How can an antibody grip a surface that mixes charged side chains, hydrophobic ones and polar loops? Burying a polar group costs it its water, so the binder must offer a partner in return while also fitting the shape. Here that surface belongs to a DUF739 family protein from Enterococcus, and the binder is an antibody Fv. All structures and outcomes come from computation, not experiment.

Target: MMVLYRKPNSLEGKRVKKIDIVYDYELLKDKISEKGLTQETLAPKLNMSRTSLNLKMNSKSNFTQTEIKVMAELLNIPSKELGNYFFKGFVRKNVQNIGEVI

Starting design: VH: QVQLQESGPGLVKPSQTLSLTCSFSGFSLSIDGMWVGWIRQPSGKGLEWLAHIGGNDYKNYNPSLKSRLTISKDTSKNQVSLKITSVTAADTAVYFCARSRAAGDYFDSWGQGTLVTVSS VL: DIQMTQSTSSLSASVGDRVTITCRASQSVANFLNWYQQKPGKAVKLLIYWASKLQSGVPSRFSGSGSGTDYTLTISSLQQEDFATYFCQQEYSYPLTFGQGTKLEIK

This is the structural model for those sequences.
């Protein structure tokens, strides 16, 4: 699936929102479960709290490249499959834009 | 060549603080994404994991000893240190430092160990 | 905490024998299980990681197998230099825990 972008908007204080992507982690979730891991046991191996891992798994925060590399090794994900596990996603759109073709 | 070497006081009196240093070469905590941990072995007994530290200063401690343990690093010197407060005879052991990879908690290189005896 | 049990504390074998050392976890460790060799006066050596993966530089006579709670280390043809104590260790969850060790004595 091609990733699209969300329009940046200006906020008071001159901040602009970045492109916001919602990742499809269903294959990753299946792989974690297949390996007998839970978020509680996986999170410390990635040097993060369970809460932080949950946020990343729900696309509230992004995985770093290092975290992806460590997960791929732990879960035995071949490099050719990284796209399917970590980079499937779509750009979040607001409701007012729903009338446009997606 | 990956090498790790422990240094410690040899003898410590009860109630004092035990300080250990692991000096290592052939890898970097920050550049190579490695972790250094401490494991101890009382005479004739099994191995007990104490703590480990990574390049970004993240740490995990054995909860049974967490209140008494402090692990720290000096990246510029390639050293990791462990302190154990309020020692008793139960802390008499050989202390090892060992390296693990970023992806896993298997210790693929160990120091020779240093004996610490807690005695009055 | 996950307790690791090596039911045999000591065993004797002859050069050339096939030797198995067992390790049981108090709950599944999902193949996050490692094996080490310890000899007096020498640094501890990693043999097997993640149940069955052979560490670089370790002779192929060493192998690991198992799943869930039950794991084994096998030495297919025992050599003189294999006299040592062998430990299992789980890395499934913290704290990391070790078995108490199995001392292998060569007749």

Binder residues are marked VH or VL and numbered sequentially along each chain; unmarked residues are the target's. The template is the best design so far, initially the starting design, which has no reliable modelled pose.

## Trial 1

What happens to binding when the binder carries VH G55Y and VH Y58F?

Result: Predicted binding improves, and this becomes the template. A credible pose emerges, with VH F58 against N47 and M48 and VH Y55 grazing T66. Neither mutation can be credited alone.

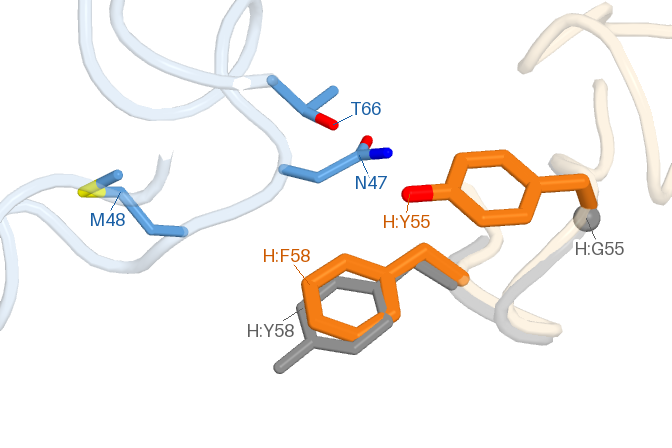
VH G55Y and VH Y58F near N47, M48 and T66, with old side chains gray, new ones orange and target residues blue. Only one of the repeated predictions is pictured each time, with dashes for its possible hydrogen bonds; some don't hold up in repeat predictions, and the text doesn't count them.

## Trial 2

Would swapping the template for the VH D105Y variant improve the design?

Result: No, a large predicted setback. The aspartate only brushes K45, yet with tyrosine the pose becomes uncertain. A small, negative side chain probably suits the nearby lysine better than a bulky ring.

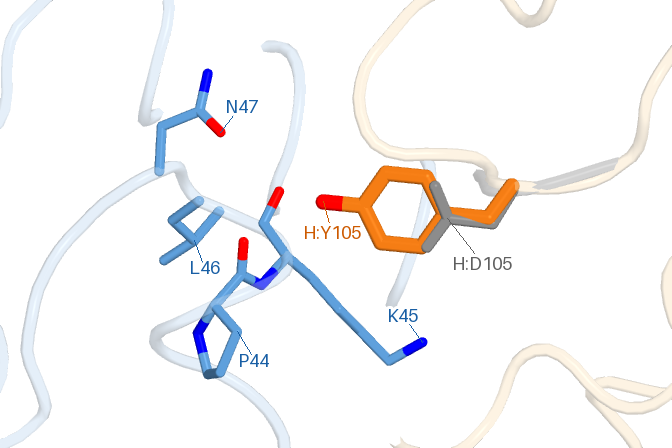
VH D105Y laid onto the template's pose, near K45 and N47.

## Trial 3

Is combining VL A30N, VL W50F and VL Y94F an upgrade?

Result: No, a steep computed downgrade. In the template, VL A30 meets G36, VL W50 covers E73 and L74, and VL Y94 rests on P44. The variant cannot be placed reliably, leaving the cause unresolved.

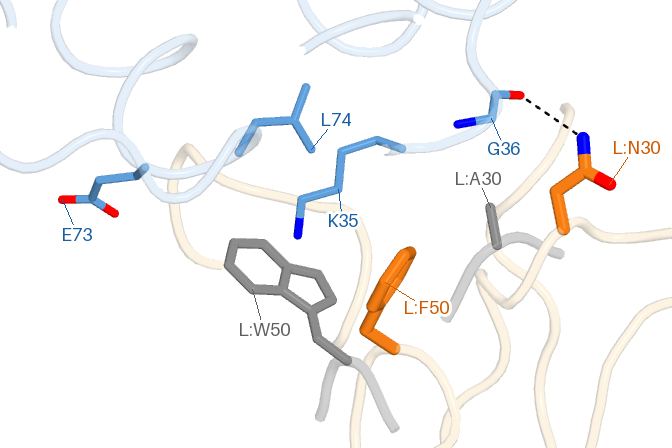
VL A30N and VL W50F near K35, G36, E73 and L74.

## Trial 4

Does the VH W35N variant lose or gain affinity?

Result: It gains greatly in predicted affinity and becomes the template. Tryptophan merely lies against N47, whereas asparagine hydrogen-bonds to it. The smaller amide may also let its neighbours settle: VH Y55 now packs against T66, VH F58 against S49 and VL F32 against K45, though VL A30 leaves G36.

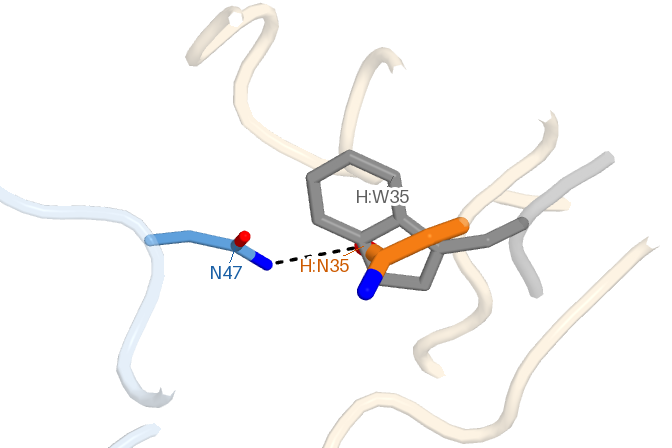
VH W35N beside N47.

## Trial 5

How does binding respond to VH F58Y, VH A102M and VH G104M?

Result: Modelled binding improves, and all three are carried forward. The restored VH Y58 adds a hydrogen bond to the M48 backbone. Where alanine reaches only V70, VH M102 also spans L46, N47, T66 and E67. VH M104 meets V70 and E73, where glycine has no lasting contact.

Elsewhere, VH A103 gains a backbone hydrogen bond with K45, while VH Y55 leaves N47. Flexible methionines plausibly fill space along the helix, but each mutation's share is unknown.

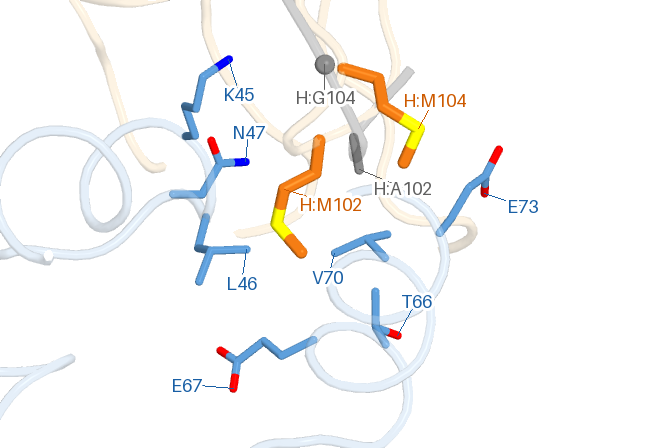
VH A102M and VH G104M near L46, N47, T66, V70 and E73.

## Trial 6

Would the VH A103Y variant improve on the template?

Result: No, a major setback is predicted. Tyrosine keeps alanine's contacts with K45 and V70, reaches L74 and hydrogen-bonds to E73. However, VH M102 loses T66 and E67, and VH M104 loses V70. The ring seems to win its contacts by crowding its neighbours.

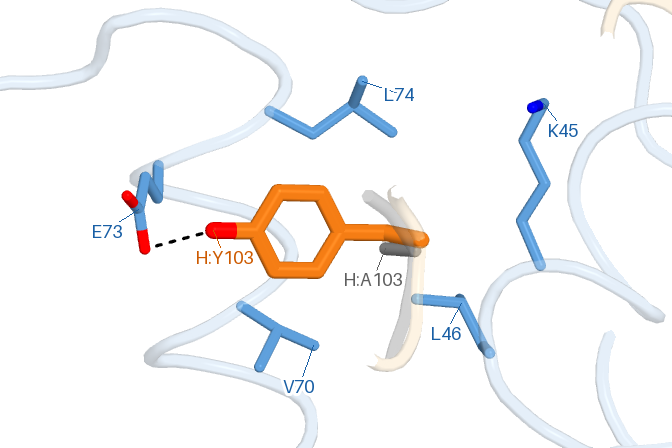
VH A103Y near K45, V70, E73 and L74.

## Trial 7

Do VH N60W, VH M102K and VL Y92L make an upgrade?

Result: No, a large modelled downgrade. VH W60 gains a hydrogen bond to the P44 backbone. VH K102 forms a salt bridge with E73, but gives up most of methionine's packing and approaches the like-charged K69. VL L92 keeps T41 while losing L37 and the hydrogen bond to G36. The losses apparently outweigh the new bonds.

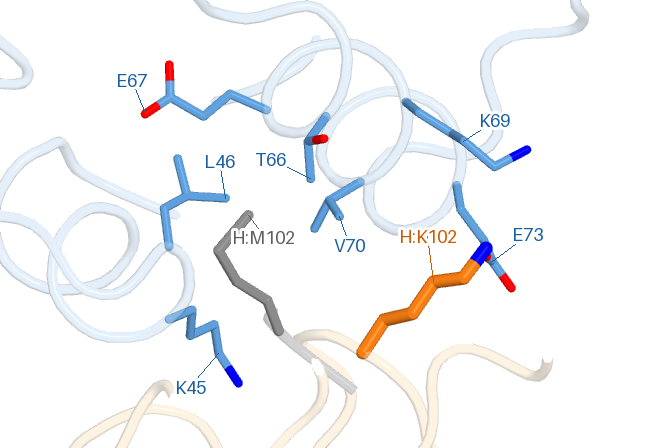
VH M102K near K69, V70 and E73.

## Trial 8

Is affinity lost or gained with VH Y58S and VL F32Y?

Result: Predicted affinity falls sharply. Serine trades the M48 backbone bond for one to N47, while VH N35 and VH N56 lose theirs to N47. VL Y32 bonds to the L74 backbone but releases K35 and K45. Either rearrangement could be costly.

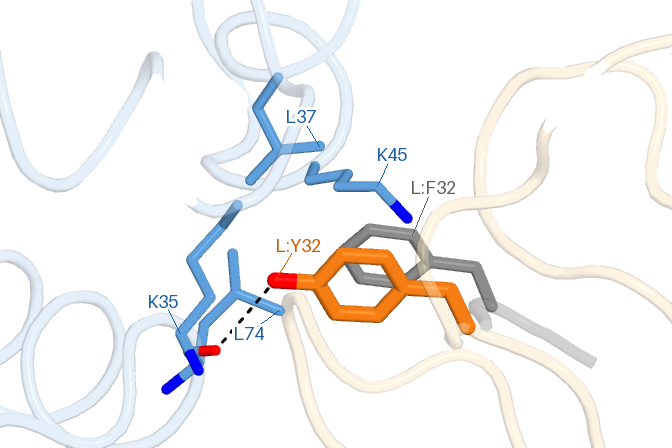
VL F32Y near K35, L37, K45 and L74.

## Trial 9

What happens to binding with VH R101N and VL E91D?

Result: Binding is expected to deteriorate. VL D91 preserves the salt bridge and backbone hydrogen bond to K45, but neutral VH N101 cannot replace arginine's salt bridge with E73. That loss is the likelier cause.

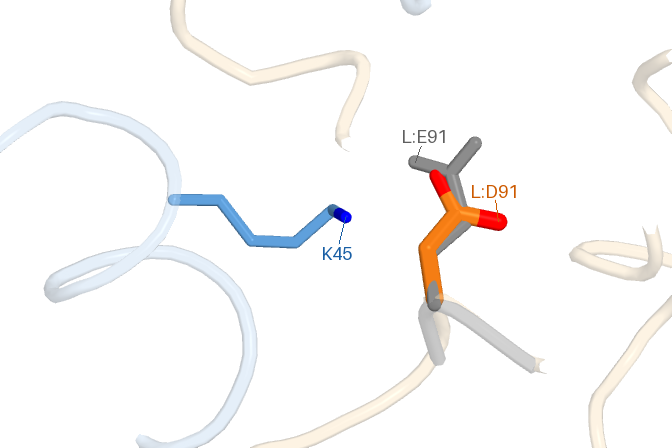
VL E91D beside K45.

## Trial 10

Would adopting VH Y58E and VH M102F improve the design?

Result: No, a severe computed setback. Glutamate loses M48, and VH N35 and VH N56 lose their hydrogen bonds to N47. Phenylalanine keeps methionine's contacts except E67, so suspicion falls more on VH E58.

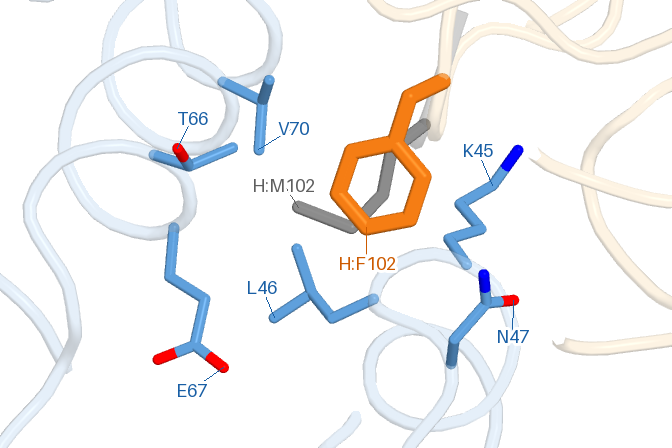
VH M102F near L46, N47, T66, E67 and V70.

## Trial 11

Is VH G33L an upgrade?

Result: No, a predicted sidegrade, so the template stays. Glycine skims T66, whereas leucine lies against T66 and K69. Meanwhile VH M102 loses T66 and E67, and VH M104 trades V70 for L74. Gains and losses appear to cancel.

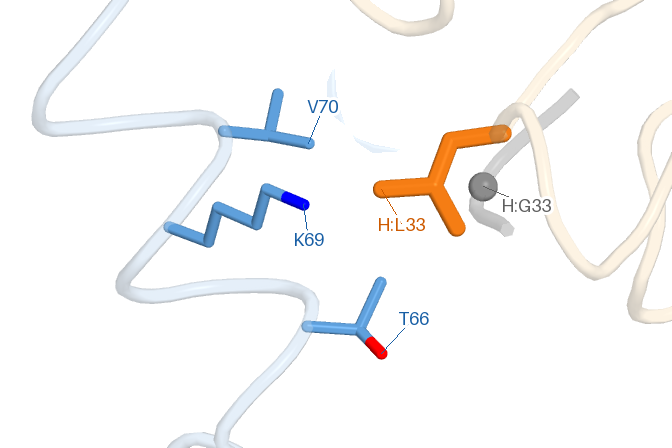
VH G33L near T66, K69 and V70.

## Trial 12

Does affinity fall or rise with VH Y55N and VL Y92Q?

Result: Computed affinity stays about level, and the template is kept. VH N55 lets go of T66. VL Q92 loses the ring's packing but retains the hydrogen bond to the G36 backbone, which may matter more.

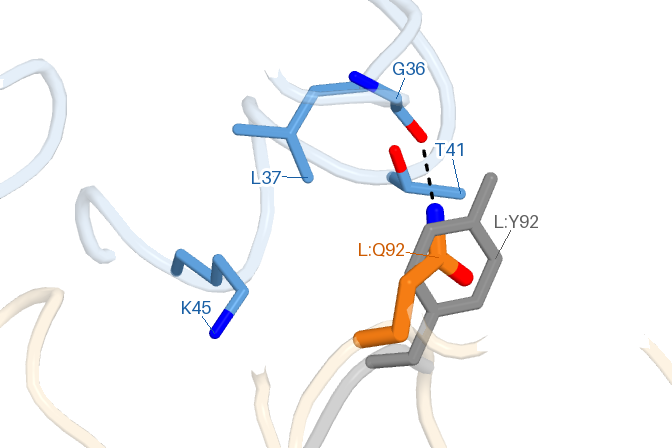
VL Y92Q near G36, L37 and T41.

## Trial 13

What does VH Y58R do to binding?

Result: Predicted binding deteriorates greatly. Arginine still lies along N47 and M48, but the M48 backbone bond disappears, as does the bond from VH N56 to the N47 backbone. This suggests that tyrosine's value lies in its shape and well-placed hydroxyl.

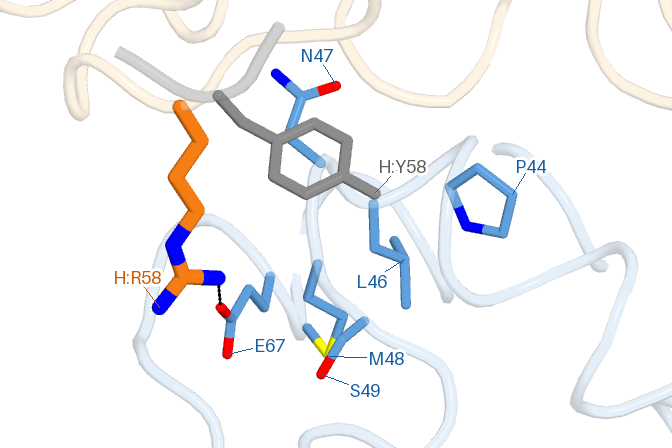
VH Y58R near N47, M48 and S49.

## Trial 14

Would a variant with VH A103Y and VL E91Q beat the template?

Result: No, a large setback is expected. Tyrosine again reaches E73 and L74 while both methionines lose packing, and VH R101 loses its salt bridge with E73. Neutral VL Q91 keeps its backbone hydrogen bond to K45 but not the salt bridge. Crowding and lost charge pairing may both contribute.

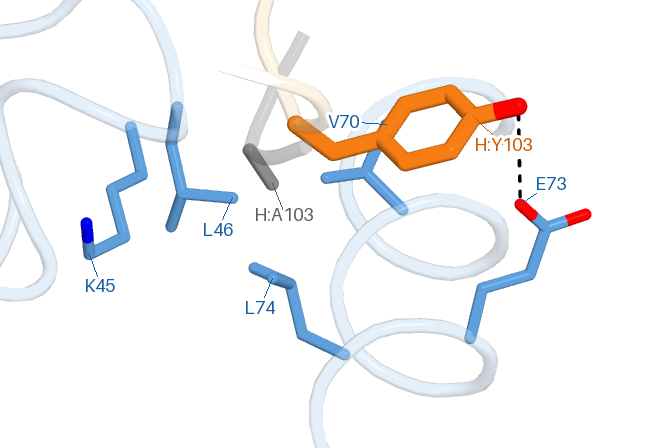
VH A103Y among K45, L46, V70, E73 and L74.

## Trial 15

Is pairing VH M102Q with VH M104R an upgrade?

Result: No, a modelled downgrade. Glutamine bonds to the L46 backbone but leaves T66 and E67. Arginine exchanges packing against V70 and E73 for a salt bridge with E73. These polar bonds apparently do not repay the lost packing.

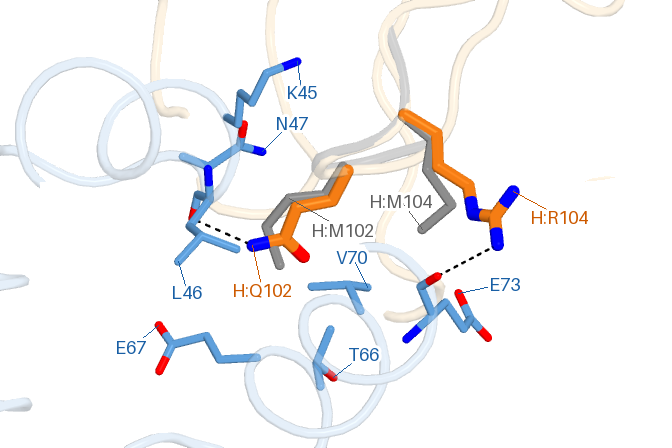
VH M102Q and VH M104R near L46, V70 and E73.

## Trial 16

Does the binder lose or gain affinity with VH N56D, VH M104R and VL Y94T?

Result: It loses predicted affinity. VH D56 still hydrogen-bonds to N47, though no longer to its backbone. VH R104 leaves V70 and hardly reaches E73, while VL T94 leaves K45 and only grazes P44. Reduced packing is a plausible cause.

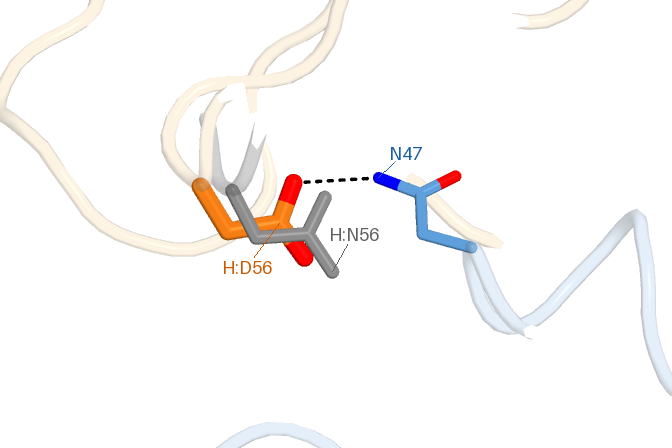
VH N56D beside N47.

## Trial 17

How does binding change with VH Y58L, VH A103D and VL E91Q?

Result: Computed binding deteriorates steeply, and no dependable pose remains. By inference, leucine cannot supply tyrosine's bond to M48, aspartate puts charge beside hydrophobic V70, and glutamine forfeits the salt bridge with K45.

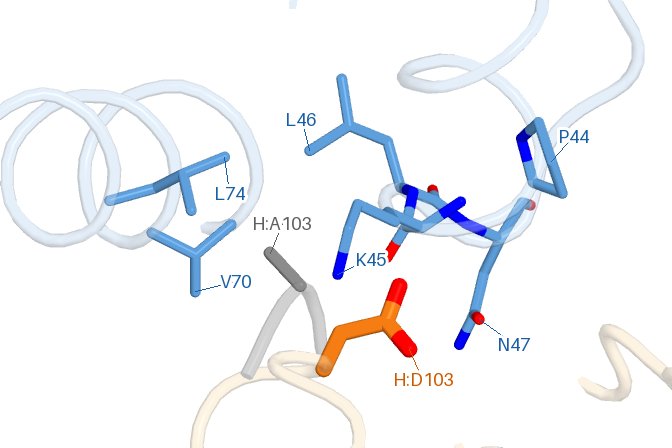
VH A103D laid onto the template's pose, near K45, V70 and L74.

## What this target wants

The best design comes from trial 5 and ranks far above the start, with a confidently predicted interface. It carries VH W35N, VH G55Y, VH A102M and VH G104M.

Final design: VH: QVQLQESGPGLVKPSQTLSLTCSFSGFSLSIDGMNVGWIRQPSGKGLEWLAHIGYNDYKNYNPSLKSRLTISKDTSKNQVSLKITSVTAADTAVYFCARSRMAMDYFDSWGQGTLVTVSS VL: DIQMTQSTSSLSASVGDRVTITCRASQSVANFLNWYQQKPGKAVKLLIYWASKLQSGVPSRFSGSGSGTDYTLTISSLQQEDFATYFCQQEYSYPLTFGQGTKLEIK

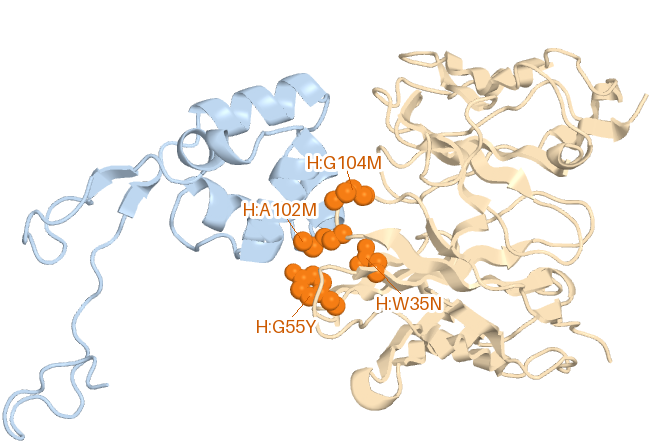
The final complex, with the target pale blue, the binder pale orange and side chains that differ from the start as orange spheres.

Around N47 and M48, the predictions favor precise hydrogen bonding from the small amides of VH N35 and VH N56 and from the tyrosine VH Y58. Around V70, they favor flexible hydrophobic side chains, VH M102 and VH M104, flanking a small VH A103.

They also favor paired charges, with VH D105 and VL E91 at K45 and VH R101 at E73. The aromatics VL F32, VL W50 and VL Y94 add packing, although none is tested alone. VH positions 33 and 55 look more tolerant, as does VL position 92 if its bond to G36 survives.

The predictions argue against bulk at VH positions 35, 103 and 105, against giving up the VH Y58 ring, and against adding a polar contact at the expense of established packing or hydrogen bonds.